# Shaping a minibinder against a DUF2004 protein

Let us begin with a tryptophan. It sits on a strand near the end of our target, a DUF2004 domain-containing protein from Bacteroidota, and its broad indole ring lies in a site with many acidic side chains and several other aromatic rings.

Here is the target sequence: MTNYLLPPFGQINLASLNEEYNAVVELDGHSISLDINFEKTTIEENLINIIKQFIENIPKFDKQNIVSILNEYNDENGETVKRYIDFHIEEYAQSELVKLIDYGNTAIAAEEQLLNKLKLERVGFYPDGKYDAESFAIFDYTFEGNVYLDGVRTITDQIIAVKTDSKGELEYLAWES

And here is our starting minibinder, 63 residues long: MRSSVLRISFEVPVEDAREAIRRIAELRERYAELTGDPDYKRDFRRSYEFRGDVVHIVILIVL

In silico complex, binder last:
Amino acid sequence: MTNYLLPPFGQINLASLNEEYNAVVELDGHSISLDINFEKTTIEENLINIIKQFIENIPKFDKQNIVSILNEYNDENGETVKRYIDFHIEEYAQSELVKLIDYGNTAIAAEEQLLNKLKLERVGFYPDGKYDAESFAIFDYTFEGNVYLDGVRTITDQIIAVKTDSKGELEYLAWES
Amino acid sequence: MRSSVLRISFEVPVEDAREAIRRIAELRERYAELTGDPDYKRDFRRSYEFRGDVVHIVILIVL
């Protein structure tokens, strides 16, 4: 079978793959982008079925990933999310972060306000190791409102990446861009 | 039509991480200027993983 219907990407030719497929979907009232990256020009139907199933479970995996991010932030030995948050506090002017942080609110630390703004923006799939990827999927988290305007991010180019296997189970977290 | 990649990985002490991140951001901007690559964010990737007293840094460039 050469033509395969894969929502939200549409028809995919399993015997003549493009390097990349892109789509946009809605999640909990906001848009996220999806991309699939192929090293090879062909794929077995069972692997594309795994991708389809994964896509259907993205809302569940997103909730799991937020828990993983918060757990790592609160872990005394975890430093990736803390360093990511602290970087923005230390390196950005308050005028650059005013959309995210209510500086008049002394009840909630700026770091906690930023942490609570992390939202899923993209899921990337690497089913055959394109770009030497070691993980099946990567979920990109950045601050709510960090959009593109004229090809430039309005806040930051930095993300927290949650890297998972094909079942959506956490492999590790990284700070990326 | 298939891309190749250049992968550079190394570690720095965690106390040097802020400067390293800053310098790598500058390097990416220089890459964008020199190549004119409209997809430079896809083609120049950066990853930081903090492992106690070091940070693991990966730079991946799509050629």

That tryptophan is the target's Trp175. At the outset, the binder's second strand pairs with the backbone of target Trp175 and Ser177, while its first helix reaches the target helix bearing Phe87, Glu90 and Glu91. Its first and third strands rest against target Tyr131.

All the structures and outcomes here are computed, and none has been checked by experiment. Each variant is built on, and compared with, the best design so far, which we call the template. Substitutions are always in the binder.

## 1. Asp39His and Arg51Asp

Given Asp39His and Arg51Asp, the variant is expected to surpass the template in binding the target. Position 39 is in a loop and position 51 on the second strand, and neither holds a lasting contact with the target, before or after. Elsewhere some contacts disappear, including the salt bridge from binder Lys41 to target Asp157. So the contacts do not explain the gain, and we cannot credit either substitution alone. Both go forward.

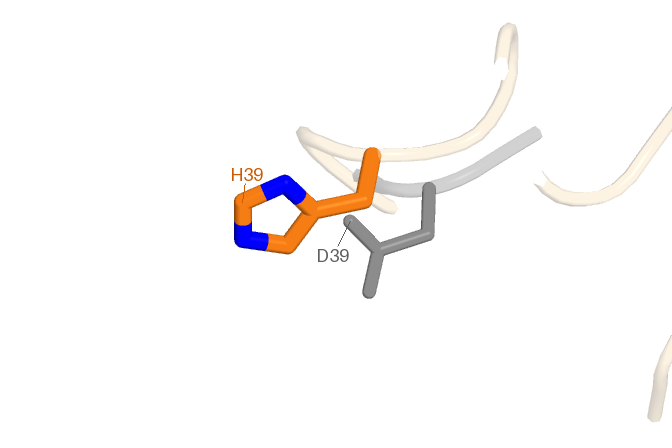
Asp39His, with the old side chain in gray and the new in orange; target residues, blue in the close-ups, are too distant to appear here. The close-ups each come from a single predicted structure, whose polar contacts are dashed; the description keeps to bonds found in a majority of the models.

## 2. Glu49Phe

Benchmarked against the template, the Glu49Phe variant ranks about equally for predicted binding. The glutamate, on the second strand, has no stable partner in this template, whereas the phenylalanine lies against target Tyr172 and Ala174. A ring suits such neighbors, but the added contact brings no clear advantage here, and binder Ser3 loses a hydrogen bond to target Glu19. We keep the template.

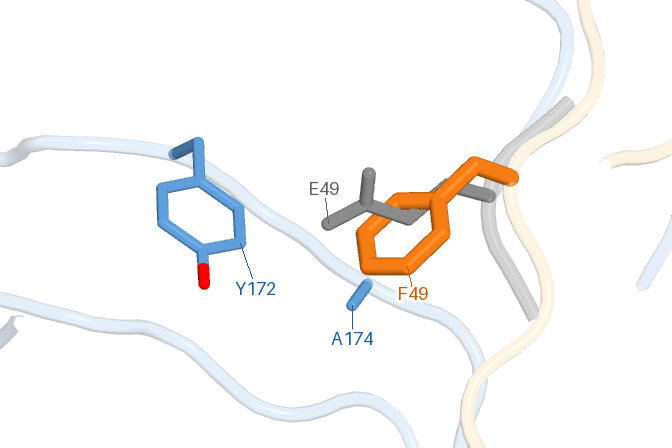
Glu49Phe beside target Tyr172 and Ala174.

## 3. Lys41Arg

The Lys41Arg substitution is predicted to enhance affinity for the target. This loop lysine only grazes target Tyr148 and Arg153. Arginine keeps the positive charge and spreads it over a wider group, yet it settles on no target residue, and binder Arg28 loses its salt bridge to target Asp157. The contacts leave this improvement unexplained. Arg41 joins the template.

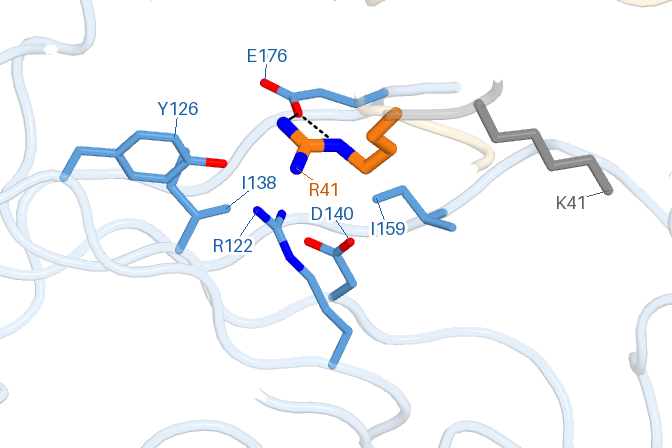
Lys41Arg, with the old binder laid onto the new pose, among target residues including Arg122, Asp140 and Glu176.

## 4. Pro38Gln

Our model estimates that Pro38Gln diminishes binding. Neither residue engages the target consistently from this loop, and the only new contact is a hydrogen bond from binder Arg2 to the backbone of target Glu39. Proline restricts the backbone, so it may help hold the loop in shape, though that is an inference. Pro38 stays.

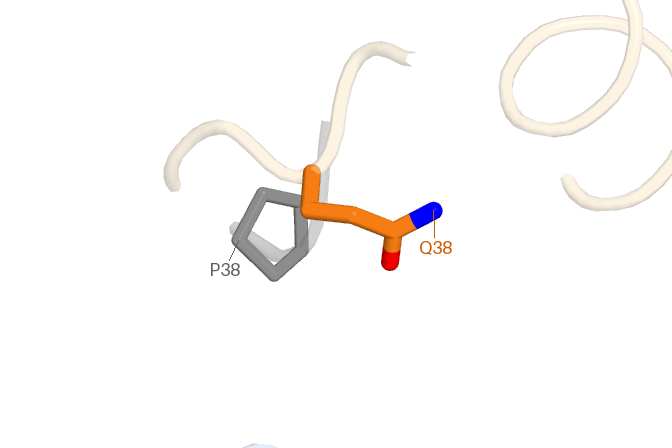
Pro38Gln, with the old binder laid onto the new pose and no target residue near enough to draw.

## 5. Arg22Tyr and Phe50Asp

Under Arg22Tyr and Phe50Asp, the predicted affinity moves sharply downward. In the template, Arg22 on the first helix forms a salt bridge with target Glu91, and Phe50 on the second strand nestles against target Glu79, Arg83 and Trp175. The variant cannot be placed reliably on the target, so we have no new contacts to read. Removing the positive charge could hurt, and so could trading a ring for a carboxylate beside target Glu79. We cannot separate the two, and we keep neither.

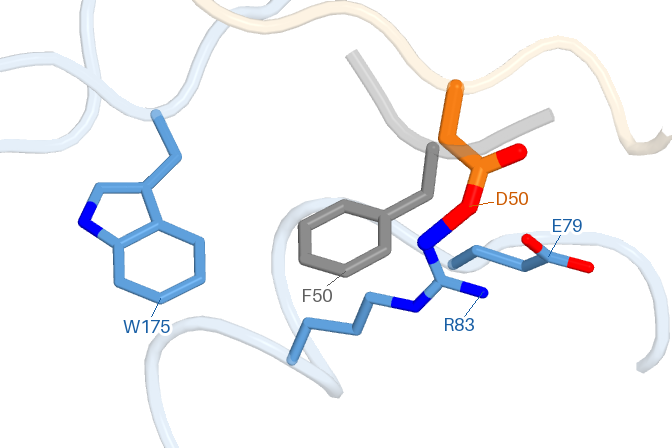
Phe50Asp with target Glu79, Arg83 and Trp175.

## 6. Phe50Leu

If this binder carries Phe50Leu, it is expected to bind the target far less strongly. Now the ring that meets target Glu79, Arg83 and Trp175 is the only thing changed, and again no trustworthy bound arrangement emerges. Leucine is hydrophobic too, but it is smaller and has no flat face. This suggests that the site asks for shape as well as greasiness. We retain Phe50.

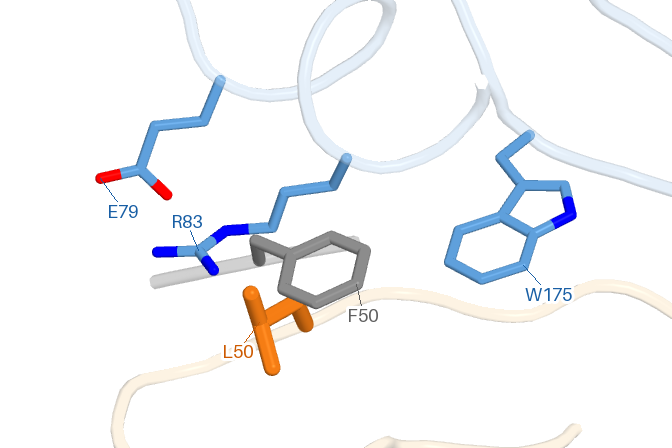
Phe50Leu with target Glu79, Arg83 and Trp175.

## 7. Arg46Val

Given Arg46Val, the variant is expected to outperform the template in binding. Notice what we give up. This second-strand arginine forms a salt bridge with target Asp157, and it also touches and hydrogen-bonds to target Ser177. Valine keeps only the backbone pairing with that serine.

Why might that be better? Valine branches at its beta carbon and favors an extended strand, so it may steady the pairing. Meanwhile, binder Arg28 takes over the bridge to target Asp157, and binder Arg41 and Arg45 come to rest on target Tyr148 and Tyr131, respectively. Val46 goes forward.

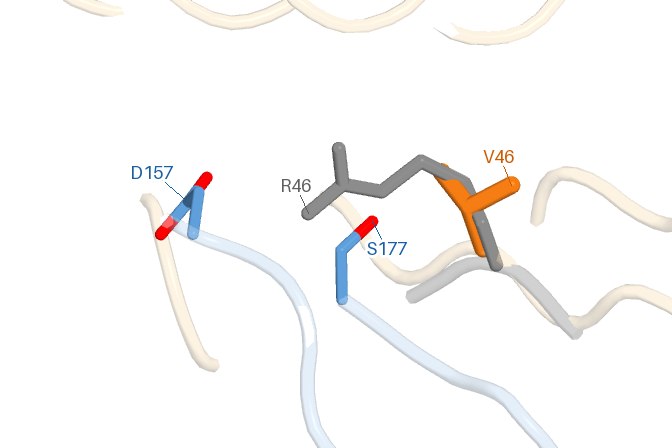
Arg46Val beside target Asp157 and Ser177.

## 8. Val46Gln and Val62Phe

Benchmarked against the template, the variant with Val46Gln and Val62Phe ranks far lower for predicted binding. Glutamine preserves the backbone pairing and adds hydrogen bonds to target Gln158 and Ser177. On the third strand, phenylalanine leans on target Tyr131, as valine does. However, binder Arg45 leaves that tyrosine, binder Arg18 leaves target Phe87, and binder Arg42 loses its salt bridge to target Glu20. A weaker strand preference at 46 or crowding at 62 could be responsible. Both substitutions are dropped.

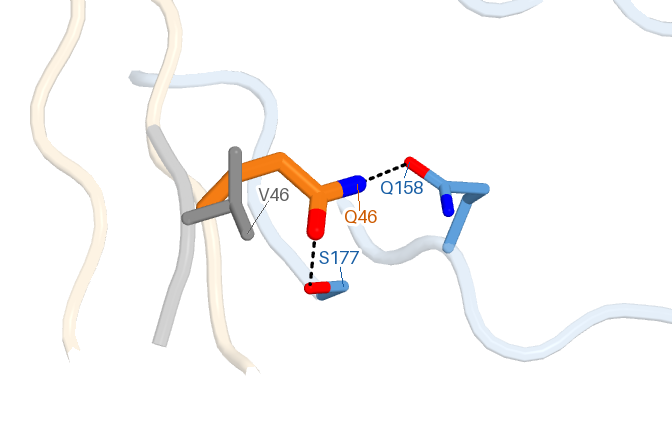
Val46Gln beside target Gln158 and Ser177.

## 9. Val46His

The Val46His substitution greatly reduces predicted affinity. Histidine maintains the backbone pairing with target Ser177 and adds both packing and a hydrogen bond there. Yet salt bridges vanish between binder Arg18 and target Glu91, and between binder Arg28 and target Asp157. Here position 46 is changed alone, which strengthens our inference that a compact strand former serves it better than a larger polar group. Val46 remains.

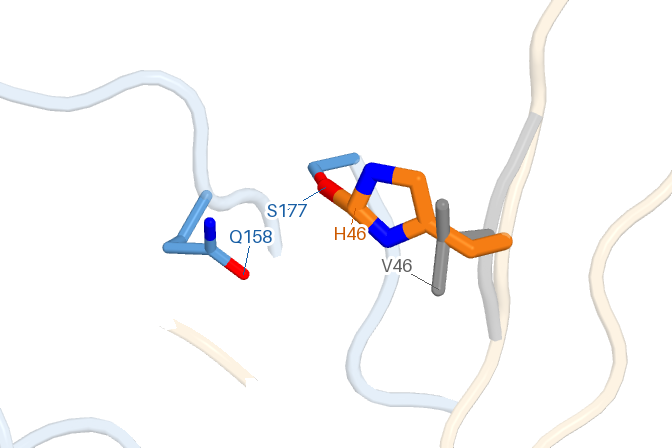
Val46His beside target Gln158 and Ser177.

## 10. Arg45Glu

Our model estimates that Arg45Glu weakens binding. Arginine reaches from the second strand to lie against target Tyr131, while glutamate merely brushes target Ser177. Binder Arg41 also slips off target Tyr148. The cost plausibly comes from lost packing and from bringing a negative charge to an already acidic site. The template is unchanged.

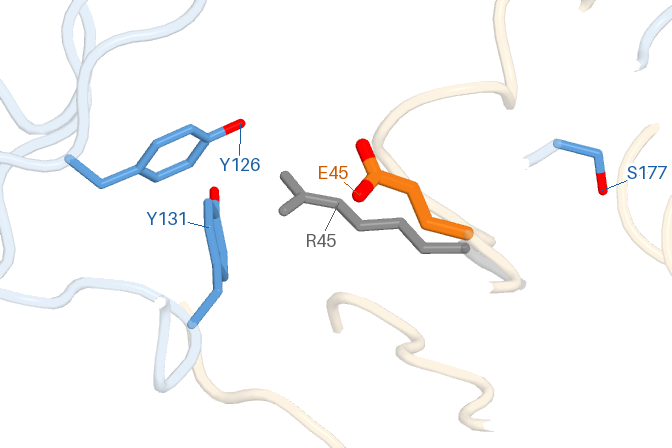
Arg45Glu with target Tyr126, Tyr131 and Ser177.

## 11. Ile21Val and Ala25Ser

Under Ile21Val and Ala25Ser, the computed affinity moves upward. These positions are about a turn apart on the first helix. Valine, though smaller, preserves isoleucine's contact with target Phe87 and Trp175. Alanine has no regular partner, but serine hydrogen-bonds to target Asp157 and Gln158. The new hydroxyl is a tempting explanation, but the substitutions arrive together, so the credit belongs to the pair. Both enter the template.

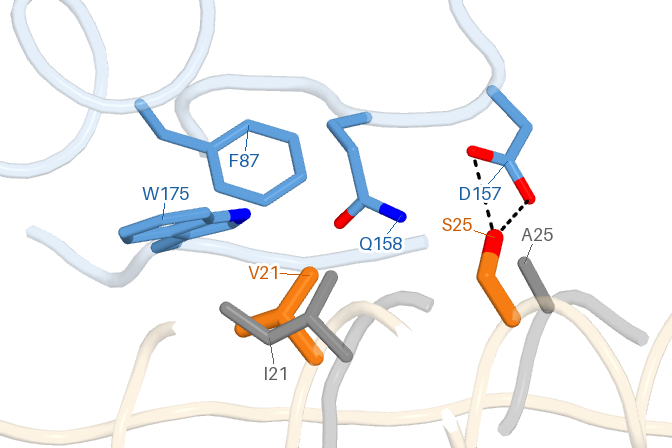
Ile21Val and Ala25Ser with target Phe87, Asp157, Gln158 and Trp175.

## 12. Phe50Ile

If we introduce Phe50Ile, the binder is predicted to hold the target less strongly. In this template, phenylalanine touches target Arg83 and Trp175. Isoleucine touches target Glu79 and Arg83 but misses the tryptophan. The penalty is milder than leucine's, although the templates differ, and both results suggest that an aliphatic side chain cannot replace a ring against the indole. Phe50 stays.

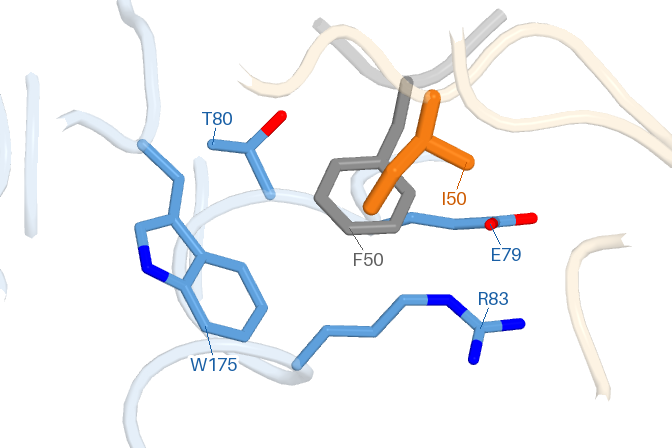
Phe50Ile with target Glu79, Thr80, Arg83 and Trp175.

## 13. Glu49Phe

Given Glu49Phe on the present template, the variant is expected to bind better. Glutamate now touches and hydrogen-bonds to target Tyr172, and phenylalanine exchanges that for contact between aromatic side chains. Elsewhere, binder Arg41 gains a hydrogen bond to target Tyr148, and binder Arg18 and Arg42 meet target Glu90 and Tyr131, respectively, while polar links to target Glu19 and Asp132 are lost.

Remember that this same substitution is neutral in variant 2. The template has since changed at positions 21, 25, 41 and 46, so the value of the ring appears to depend on its context. This time we carry Phe49 forward.

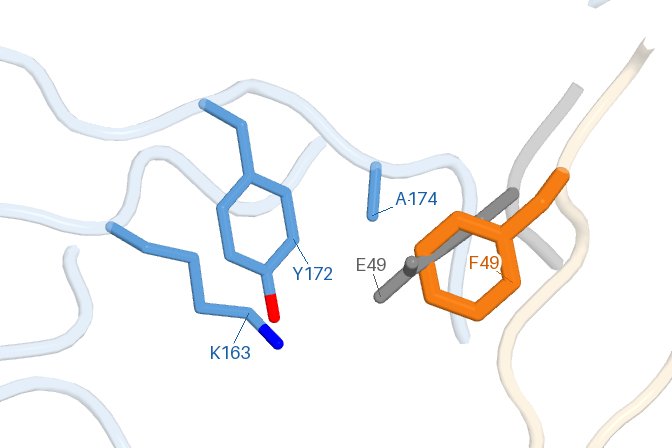
Glu49Phe with target Lys163, Tyr172 and Ala174.

## 14. Met1Glu

Set against the template, the Met1Glu variant ranks about level for predicted binding. At the start of the binder chain, methionine rests on target Glu39, whereas glutamate sits near the like charge of target Glu19. That sounds unfavorable, but a terminal loop may be mobile enough to tolerate it, and binder Arg41 gains a hydrogen bond to the backbone of target Gly151. We keep Met1.

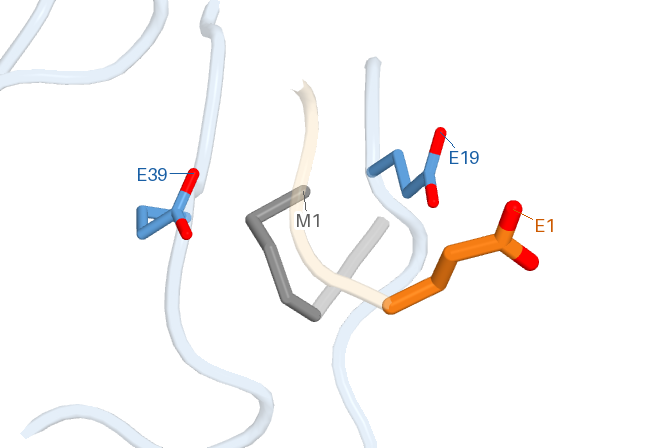
Met1Glu with target Glu19 and Glu39.

## 15. Glu29Asp

The Glu29Asp substitution is roughly neutral with respect to predicted affinity. On the first helix, glutamate places its negative charge near target Asp157, and the shorter aspartate makes no persistent contact. Since drawing the charge back brings no clear benefit, any repulsion is probably minor. The template keeps Glu29.

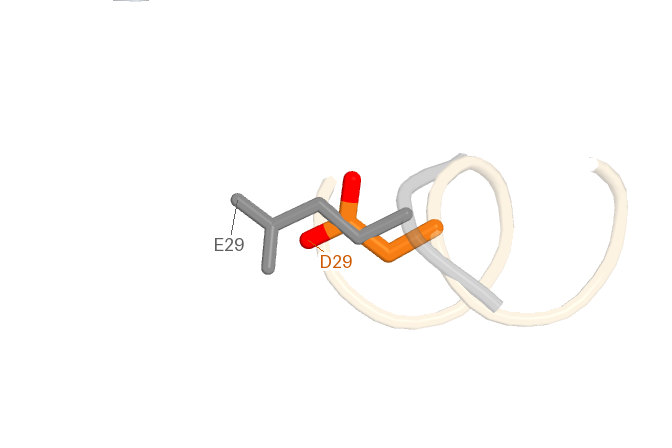
Glu29Asp, with no target residue close enough to be shown.

## 16. Phe49Tyr and Phe50Gln

Our model estimates that Phe49Tyr with Phe50Gln diminishes binding severely. In the template, Phe49 meets target Tyr172, and Phe50 meets target Glu79, Arg83 and Trp175. The variant yields no dependable complex. Our other results at position 50 make glutamine the likelier cause, but tyrosine at 49 is never tested alone, so we cannot clear it. Neither is adopted.

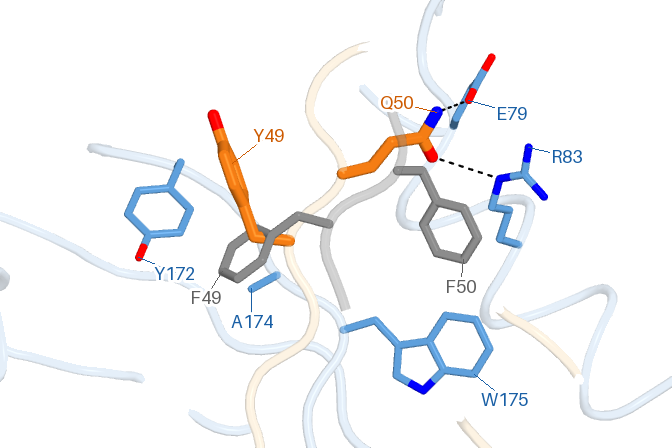
Phe49Tyr and Phe50Gln with target Glu79, Arg83, Tyr172, Ala174 and Trp175.

## What this target wants

The best design overall is variant 13, which carries Ile21Val, Ala25Ser, Asp39His, Lys41Arg, Arg46Val, Glu49Phe and Arg51Asp. It ranks far above the start in predicted binding, and its interface is modelled with confidence.

Here is its sequence: MRSSVLRISFEVPVEDAREAVRRISELRERYAELTGDPHYRRDFRVSYFFDGDVVHIVILIVL

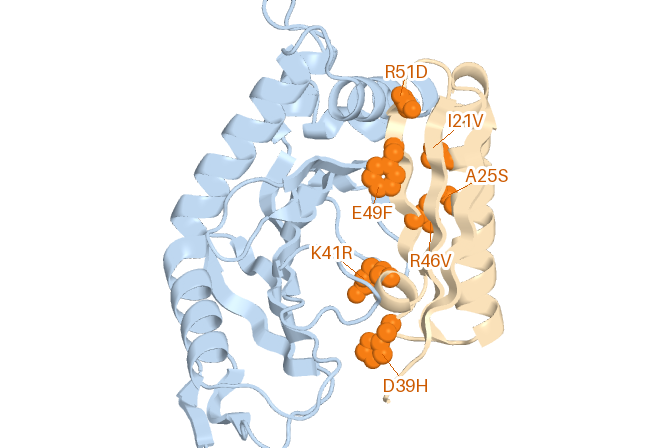
The whole final complex, with the target in pale blue, the binder in pale orange and the side chains that differ from the start as orange spheres.

So what do the predictions favor? First, a binder strand whose positions 46 and 48 pair with the backbone of target Ser177 and Trp175. Along it, they prefer a compact valine at 46 and phenylalanine at 50, against target Glu79, Arg83 and Trp175. Phenylalanine at 49, facing target Tyr172, helps in the later template. Arginine is preferred to glutamate at 45, where it ends up forming salt bridges with target Asp140 and Glu176.

Second, they favor a helix that combines valine at 21, against target Phe87 and Trp175, with a small polar serine at 25, facing target Asp157 and Gln158. Around these, binder Arg18 and Arg22 pair with target Glu91, binder Arg42 pairs with target Glu20, and binder Val5 and Val62 touch target Tyr131, though none of these is tested alone. In the loop, proline is favored at 38 and arginine at 41.

Finally, the predictions advise against losing the ring at 50, even to another hydrophobic residue, against reversing the charge at 45, and against larger polar side chains at 46, even when they add hydrogen bonds.